The target is 3-hydroxyacyl-CoA dehydrogenase from an Actinomycetota bacterium, possibly a single domain of it.

Target sequence: MQRDIFQEDFEDFENLPDATEQLKFIAPAVVEVLAGVRTVEQLSPMLSENIYLKLRDRAARAAKSRADSGSRIERPNLVVRNLHQESNKPGVIQSVVLLSSSIRTRAVAIRLESRNRRWLATAVSIL

Starting minibinder: MDDDDWPEDAAALTFLDDDELAARLRRLAARLRAIGDPTSPEDEQEYMRLSMQVMNVLAELERRR

The predicted pose of the binder on its target:
């Protein structure tokens, strides 16, 4: 049975992706971009232009550093160990994703802002 | 000192000058290094709290450029 538009009431959009699910994707993906096993273009729909450009430039510098030192590209086996998120105001999420691998723990802090019914990362800090 | 030794939202950071923000970033980095690889729930919570503060400081410095 098809329901009418009354059920939506235009106050909330169920098509907005779950922010937690998106954070669990972005955080390891950013580390993979820096490691050289993921292209930044795969993330660009989820990044503000400023963050995309910064990540692209960082990935290019990381790739040059690996080439200069003769290091090979290796896929990090990242596991989301923990995640914290909070919203200070509607449409803004501050978060940290804790990633572990065989080498060490890394934290990726991410700010998401709602734009056109999607979450965009407008700040990313890889620690 | 424990409740609020670090401003937690970005609005509070706007009252600090660039030298104070840089000093705070160094102290945050030192505290993260002191924890190292967090293995207890308490260390994980602190590591994550500090990491979010690092992002907030860096974002405020970027806003000023």
């Amino acid at each position: 049975m098809q329901r009418d538009i009354f059920q939506e009431d235009f106050e909330d959009f169920e098509n907005l992706p779950d922010a937690t699910e998106q954070l669990k994707f972005i955080a390891p993906a950013v580390v993979e971009v820096l490691a050289g096993v993921r292209t930044v273009e795969q993330l660009s729909p989820m990044l503000s232009e400023n963050i995309y450009l910064k990540l692209r430039d960082r990935a290019a510098r990381a790739a040059k550093s690996r080439a200069d030192s003769g290091s090979r590209i290796e896929r990090p086996n990242l596991v989301v160990r923990n995640l914290h998120q909070e919203s200070n105001k509607p449409g803004v999420i501050q978060s940290v994703v804790l990633l572990s691998s065989s080498i060490r723990t890394r934290a990726v802090a991410i700010r998401l802002e709602s734009r056109n019914r999607r979450w965009l990362a407008t700040a990313v800090s890889i620690l | 000192m424990d409740d609020d030794d670090w401003p937690e939202d970005a609005a509070a950071l706007t009252f600090l000058d660039d030298d104070e923000l840089a000093a705070r970033l160094r102290r945050l980095a030192a505290r993260l290094r002191a924890i190292g690889d967090p293995t207890s729930p308490e260390d994980e919570q602190e590591y994550m709290r500090l990491s979010m503060q690092v992002m907030n400081v860096l974002a405020e410095l970027e806003r000023r450029r």

Every structure and effect below is computed, from comparisons of predicted interfaces, and none is measured.

## Step 1: M52F

Problem: What does M52F, in the binder's third helix, do to the starting design?

Solution: It ranks lower. M52 lies against target Q94, S95 and V96. The phenylalanine keeps these and adds H84 and E86, but binder M55 loses target I110 and R111, and binder Y47 loses target A107. The rigid ring may unsettle its neighbors where flexible methionine fits.

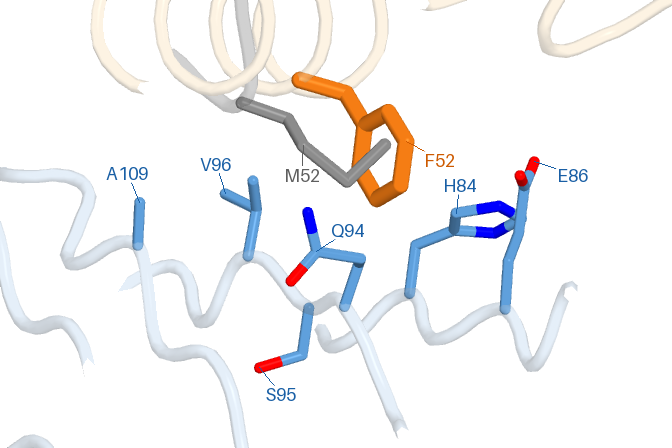
M52F near target H84, E86 and Q94 to V96, with the old side chain gray, the new one orange and target residues blue. Each close-up shows one of several predicted models, with close polar atoms joined by dashes; the text goes by what most predictions agree on, which may be fewer bonds.

## Step 2: Y47K+M48K

Problem: How do two lysines in that helix, Y47K+M48K, fare?

Solution: The design is far less likely to bind, by the model. Y47 rested on target L98 and A107, and M48 on target N82, L83, H84, V96 and L98. The variant cannot be placed reliably, probably because this largely hydrophobic patch suits charges poorly. Either lysine could be responsible.

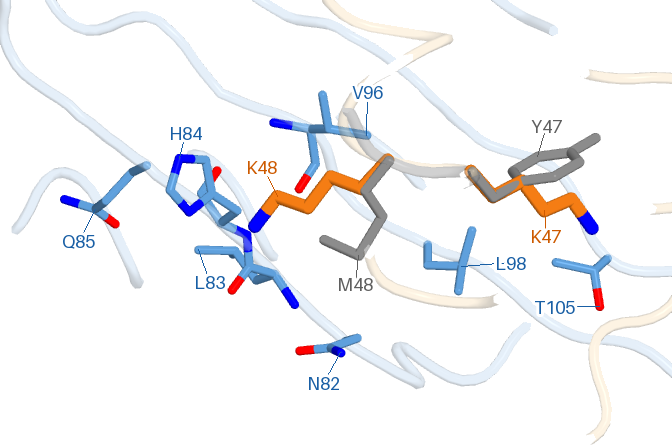
Y47K+M48K overlaid on the earlier pose, near target N82, L83, H84, V96 and L98.

## Step 3: Y47F

Problem: What happens when Y47F removes a hydroxyl group?

Solution: The variant ranks far lower. The ring keeps target L98 but trades A107 for T105, and the whole binder shifts, pulling its M48 off target L83 and H84. The tyrosine had no hydrogen bond to the target, so its contacts don't explain the shift.

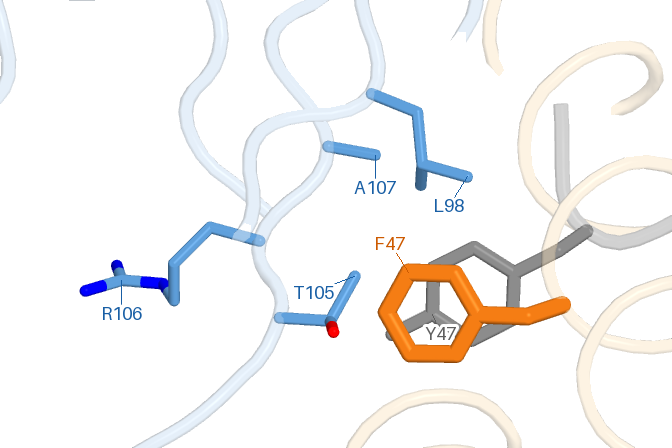
Y47F beside target L98, T105 and A107.

## Step 4: P38L+N56W

Problem: What about P38L+N56W, in a loop and the third helix?

Solution: The pair is predicted to be harmless, with no gain. L38 still touches target T105 but lacks the proline's backbone hydrogen bond to target R81. Position 56 switches its hydrogen bond from target Q94 to E86. Gains and losses may cancel, and the starting design remains the incumbent.

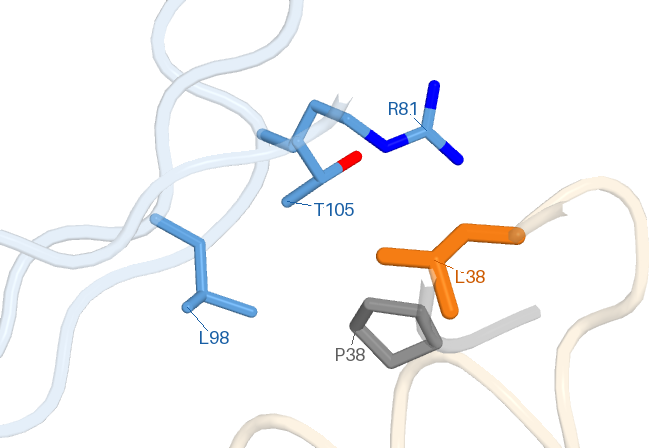
P38L with target R81, L98 and T105.

## Step 5: M1F+P7L

Problem: How does M1F+P7L, near the binder's N-terminus, compare?

Solution: It comes out ahead in the prediction and becomes the incumbent. Neither position touches the target consistently before or after, so contacts offer no explanation. Replacing proline might steady the first helix, but neither change can be credited alone.

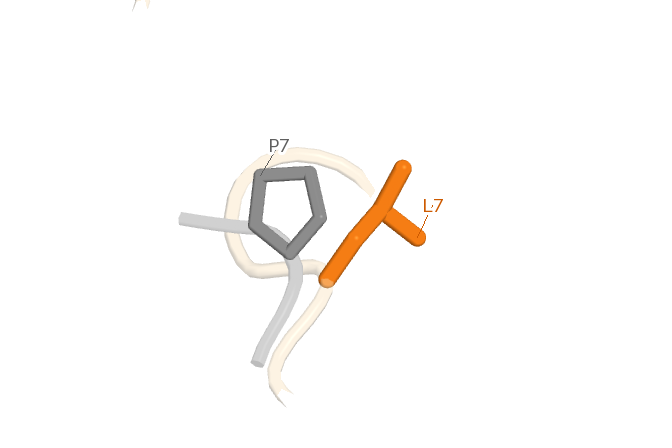
P7L, with no target residue near enough to draw.

## Step 6: S51N

Problem: What does a larger polar residue do in the third helix, with S51N?

Solution: The ranking is essentially unchanged, and the incumbent stays. Serine touches target L127, whereas asparagine touches target A107, apparently an even trade.

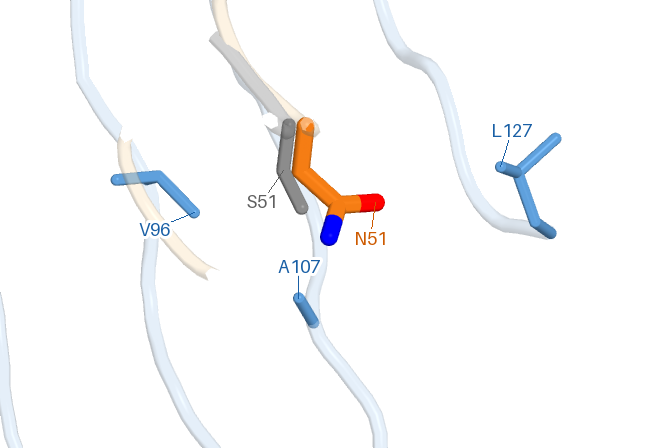
S51N among target V96, A107 and L127.

## Step 7: E44L+M55R

Problem: Where does E44L+M55R, both in the third helix, leave the design?

Solution: It falls far behind in the prediction. E44 had a salt bridge to target R81 and touched L98, while M55 nestled among target A109, I110, R111, A123 and S125. The binder moves, and neither replacement finds a lasting contact. A positive charge in that mostly nonpolar site, next to target R111, is a plausible cause, though the changes are not separated.

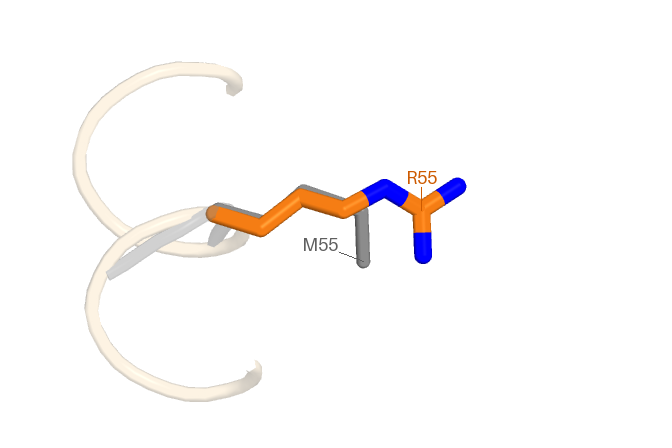
M55R, with the earlier binder overlaid on the variant's pose and no target residue near enough to draw.

## Step 8: E44Q+M55L

Problem: And E44Q+M55L, at the same positions?

Solution: This pair is computed to be unfavorable. Q44 keeps target L98 but cannot form the salt bridge. L55 holds most of methionine's partners, trading target S125 for Q94, while binder D37 and P38 lose their hydrogen bonds to the target. The lost charge or leucine's branched shape could be the cause.

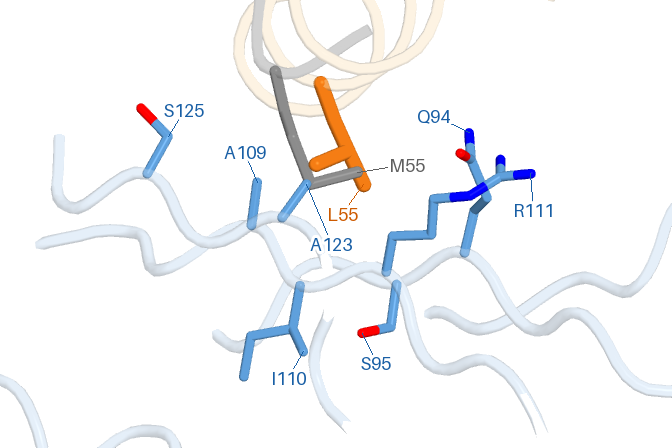
M55L with target Q94, A109, I110, R111, A123 and S125.

## Step 9: A59I

Problem: What is the effect of A59I, one helical turn beyond M55?

Solution: The change is predicted to be helpful and is carried forward. Alanine only grazed target R111, while isoleucine sits against both R111 and A123. Arginine's long carbon stem can serve as a hydrophobic surface, so the larger side chain probably extends the patch that binder M55 covers.

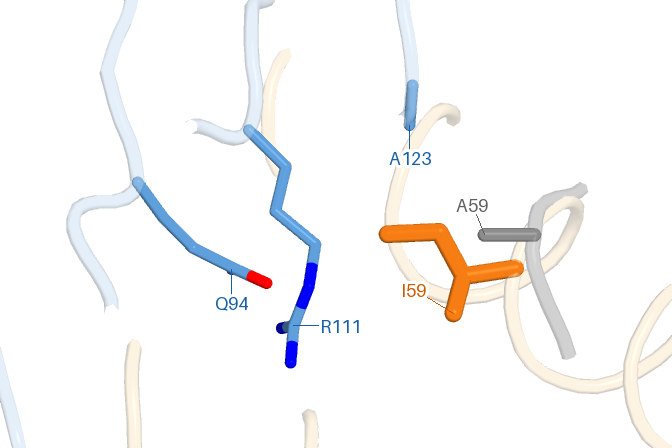
A59I near target Q94, R111 and A123.

## Step 10: W6A+Y47F

Problem: How does W6A+Y47F do against the new incumbent?

Solution: It ranks about level and is not kept. Binder position 6, in the first helix, loses its contact with target H84. F47 retains target A107 and adds L98. Unlike in step 3, the binder stays put, so the need for tyrosine seems to depend on the surrounding sequence.

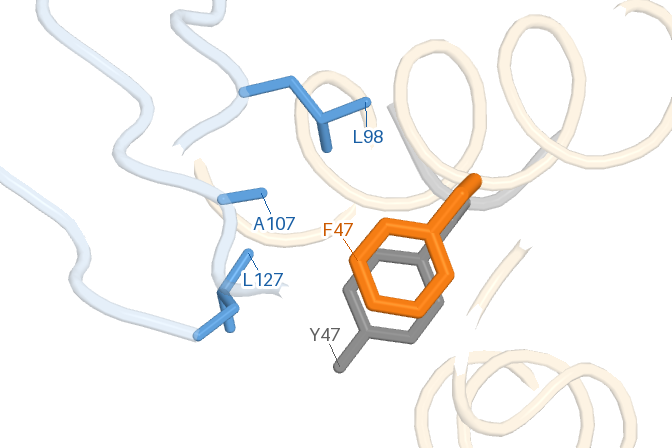
Y47F with target L98, A107 and L127.

## Step 11: W6A+M55N

Problem: What if W6A has another partner, as in W6A+M55N?

Solution: The result is computed to be strongly unfavorable. Target H84 is again released. N55 touches target A109 and hydrogen-bonds to S125, but gives up Q94, I110, R111 and A123. With W6A tolerated in step 10, the likely explanation is that a short polar side chain cannot replace methionine's broad packing.

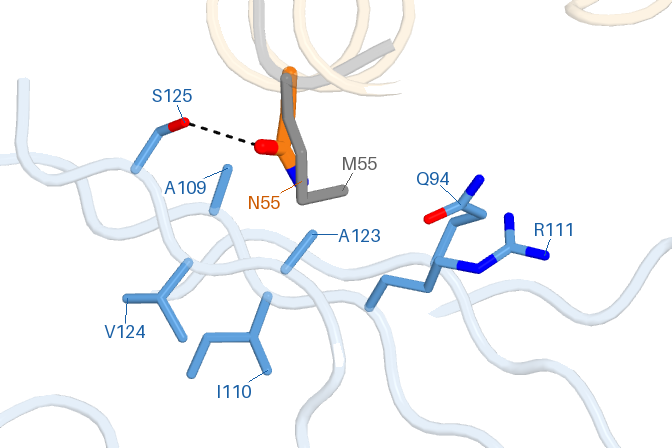
M55N among target A109, I110, R111, A123 and S125.

## Step 12: L32W+P38N

Problem: What comes of L32W+P38N, in the second helix and the following loop?

Solution: The design ranks far lower. W32 touches target L127, as leucine did. N38 loses the proline's contact with target T105, and binder D37 loses its hydrogen bond to that residue. A looser loop, the bulky tryptophan or both may be to blame.

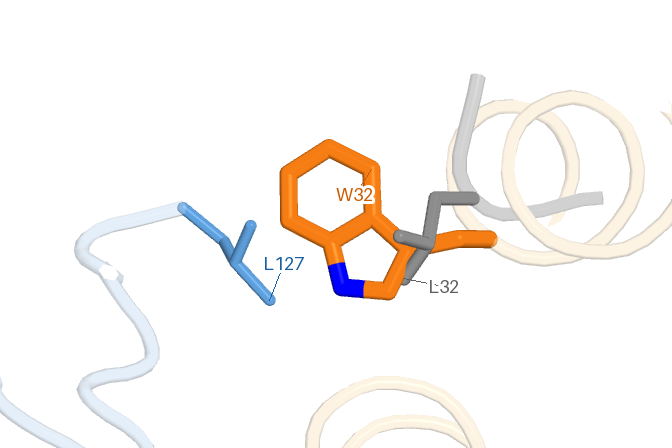
L32W beside target L127.

## Step 13: L32F

Problem: How does L32F fare on its own?

Solution: It is predicted to be harmful. The ring still meets target L127, and binder Y47 even gains target T105, so the contacts don't explain the drop. Together with step 12, this suggests that leucine fits here better than an aromatic ring.

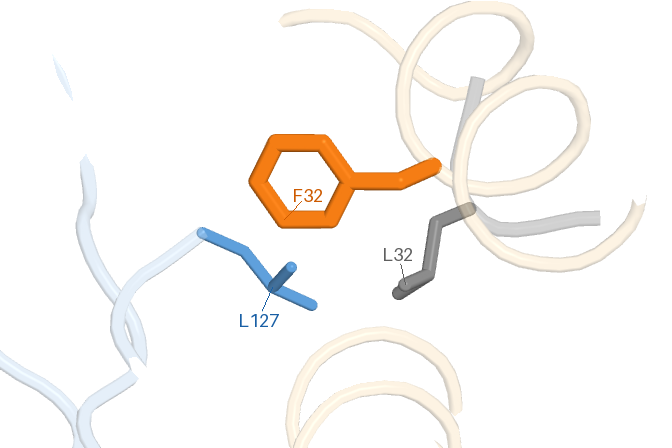
L32F beside target L127.

## Step 14: E44M+L58M

Problem: What do two methionines in the third helix, E44M+L58M, bring?

Solution: They make no clear difference to the prediction and are not kept. Position 44 lies on target L98 either way, and position 58 only brushes target S125. The incumbent's E44 already lacks its earlier salt bridge, which may be why its charge is dispensable here.

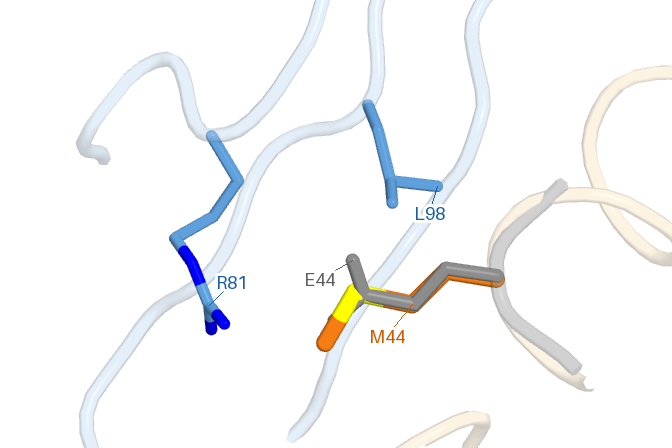
E44M near target R81 and L98.

## Step 15: W6A

Problem: What does W6A do alone?

Solution: It is predicted to be neutral, so the incumbent stands. Contact with target H84 disappears, and binder S51 leaves target L127, while binder E44 gains a hydrogen bond to target N82. This points to M55N as the source of the drop in step 11.

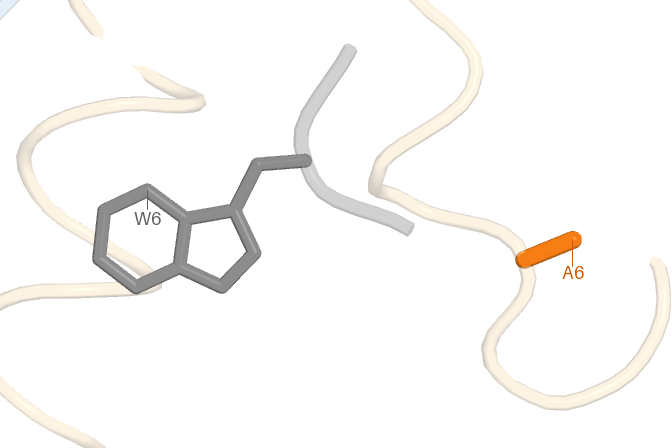
W6A, with the earlier binder overlaid on the variant's pose and no target residue near enough to draw.

## Step 16: V54S

Problem: What follows from V54S, a smaller, polar residue in the third helix?

Solution: It comes out behind in the prediction. Valine presses against target L127, whereas serine only skims S125 and L127, and binder S51 loses L127 too. That target leucine seems to need a hydrophobic partner here.

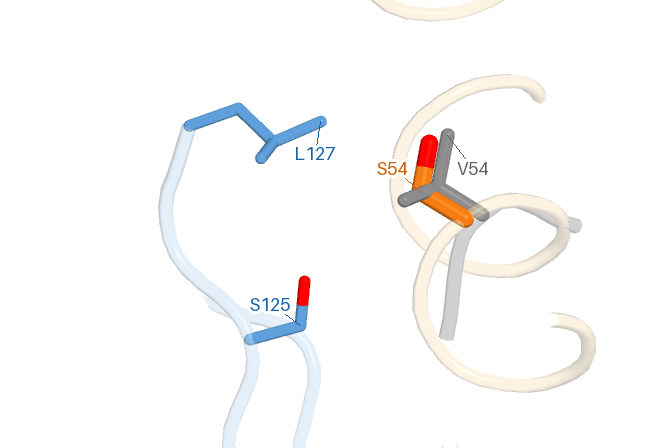
V54S near target S125 and L127.

## What this target wants

The best design carries M1F+P7L+A59I and ranks far higher than the start, with a confidently predicted interface.

Final sequence: FDDDDWLEDAAALTFLDDDELAARLRRLAARLRAIGDPTSPEDEQEYMRLSMQVMNVLIELERRR

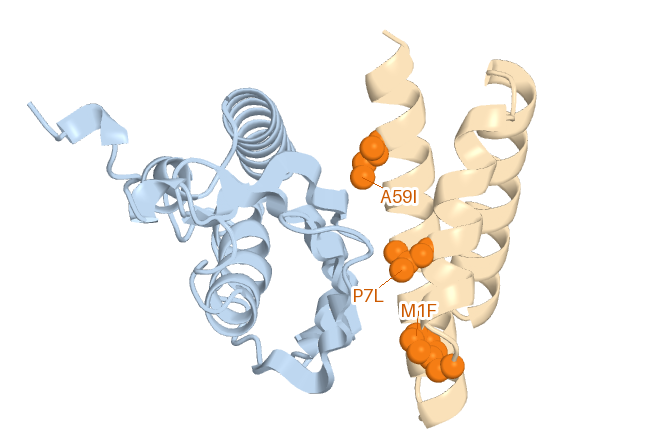
The final complex, with the target pale blue, the binder pale orange and the changed side chains as orange spheres.

The predictions favor a helix laying hydrophobic side chains across the target's strands. Binder M48 covers target N82, L83, V96 and L98, and M52 covers target Q94 to V96. Binder M55 reaches target Q94, A109 to R111 and A123, with the larger aliphatic I59 extending that patch. Position 47 suits an aromatic ring over target A107, tyrosine being the safer choice, and target L127 suits the aliphatic binder residues L32 and V54.

Around this core, the final model has hydrogen bonds from binder D37 to target T105 and from binder N56 to target Q94, plus a salt bridge from binder E62 to target K54. The N-terminal F1 and L7 are favored as a pair, and L7 now touches target E86 and N88. Binder positions 6, 51 and 58 tolerate the replacements tried.

The predictions argue against lysines at binder positions 47 and 48 together, polar or charged residues at 55, serine at 54, and aromatic rings at 32 or 52.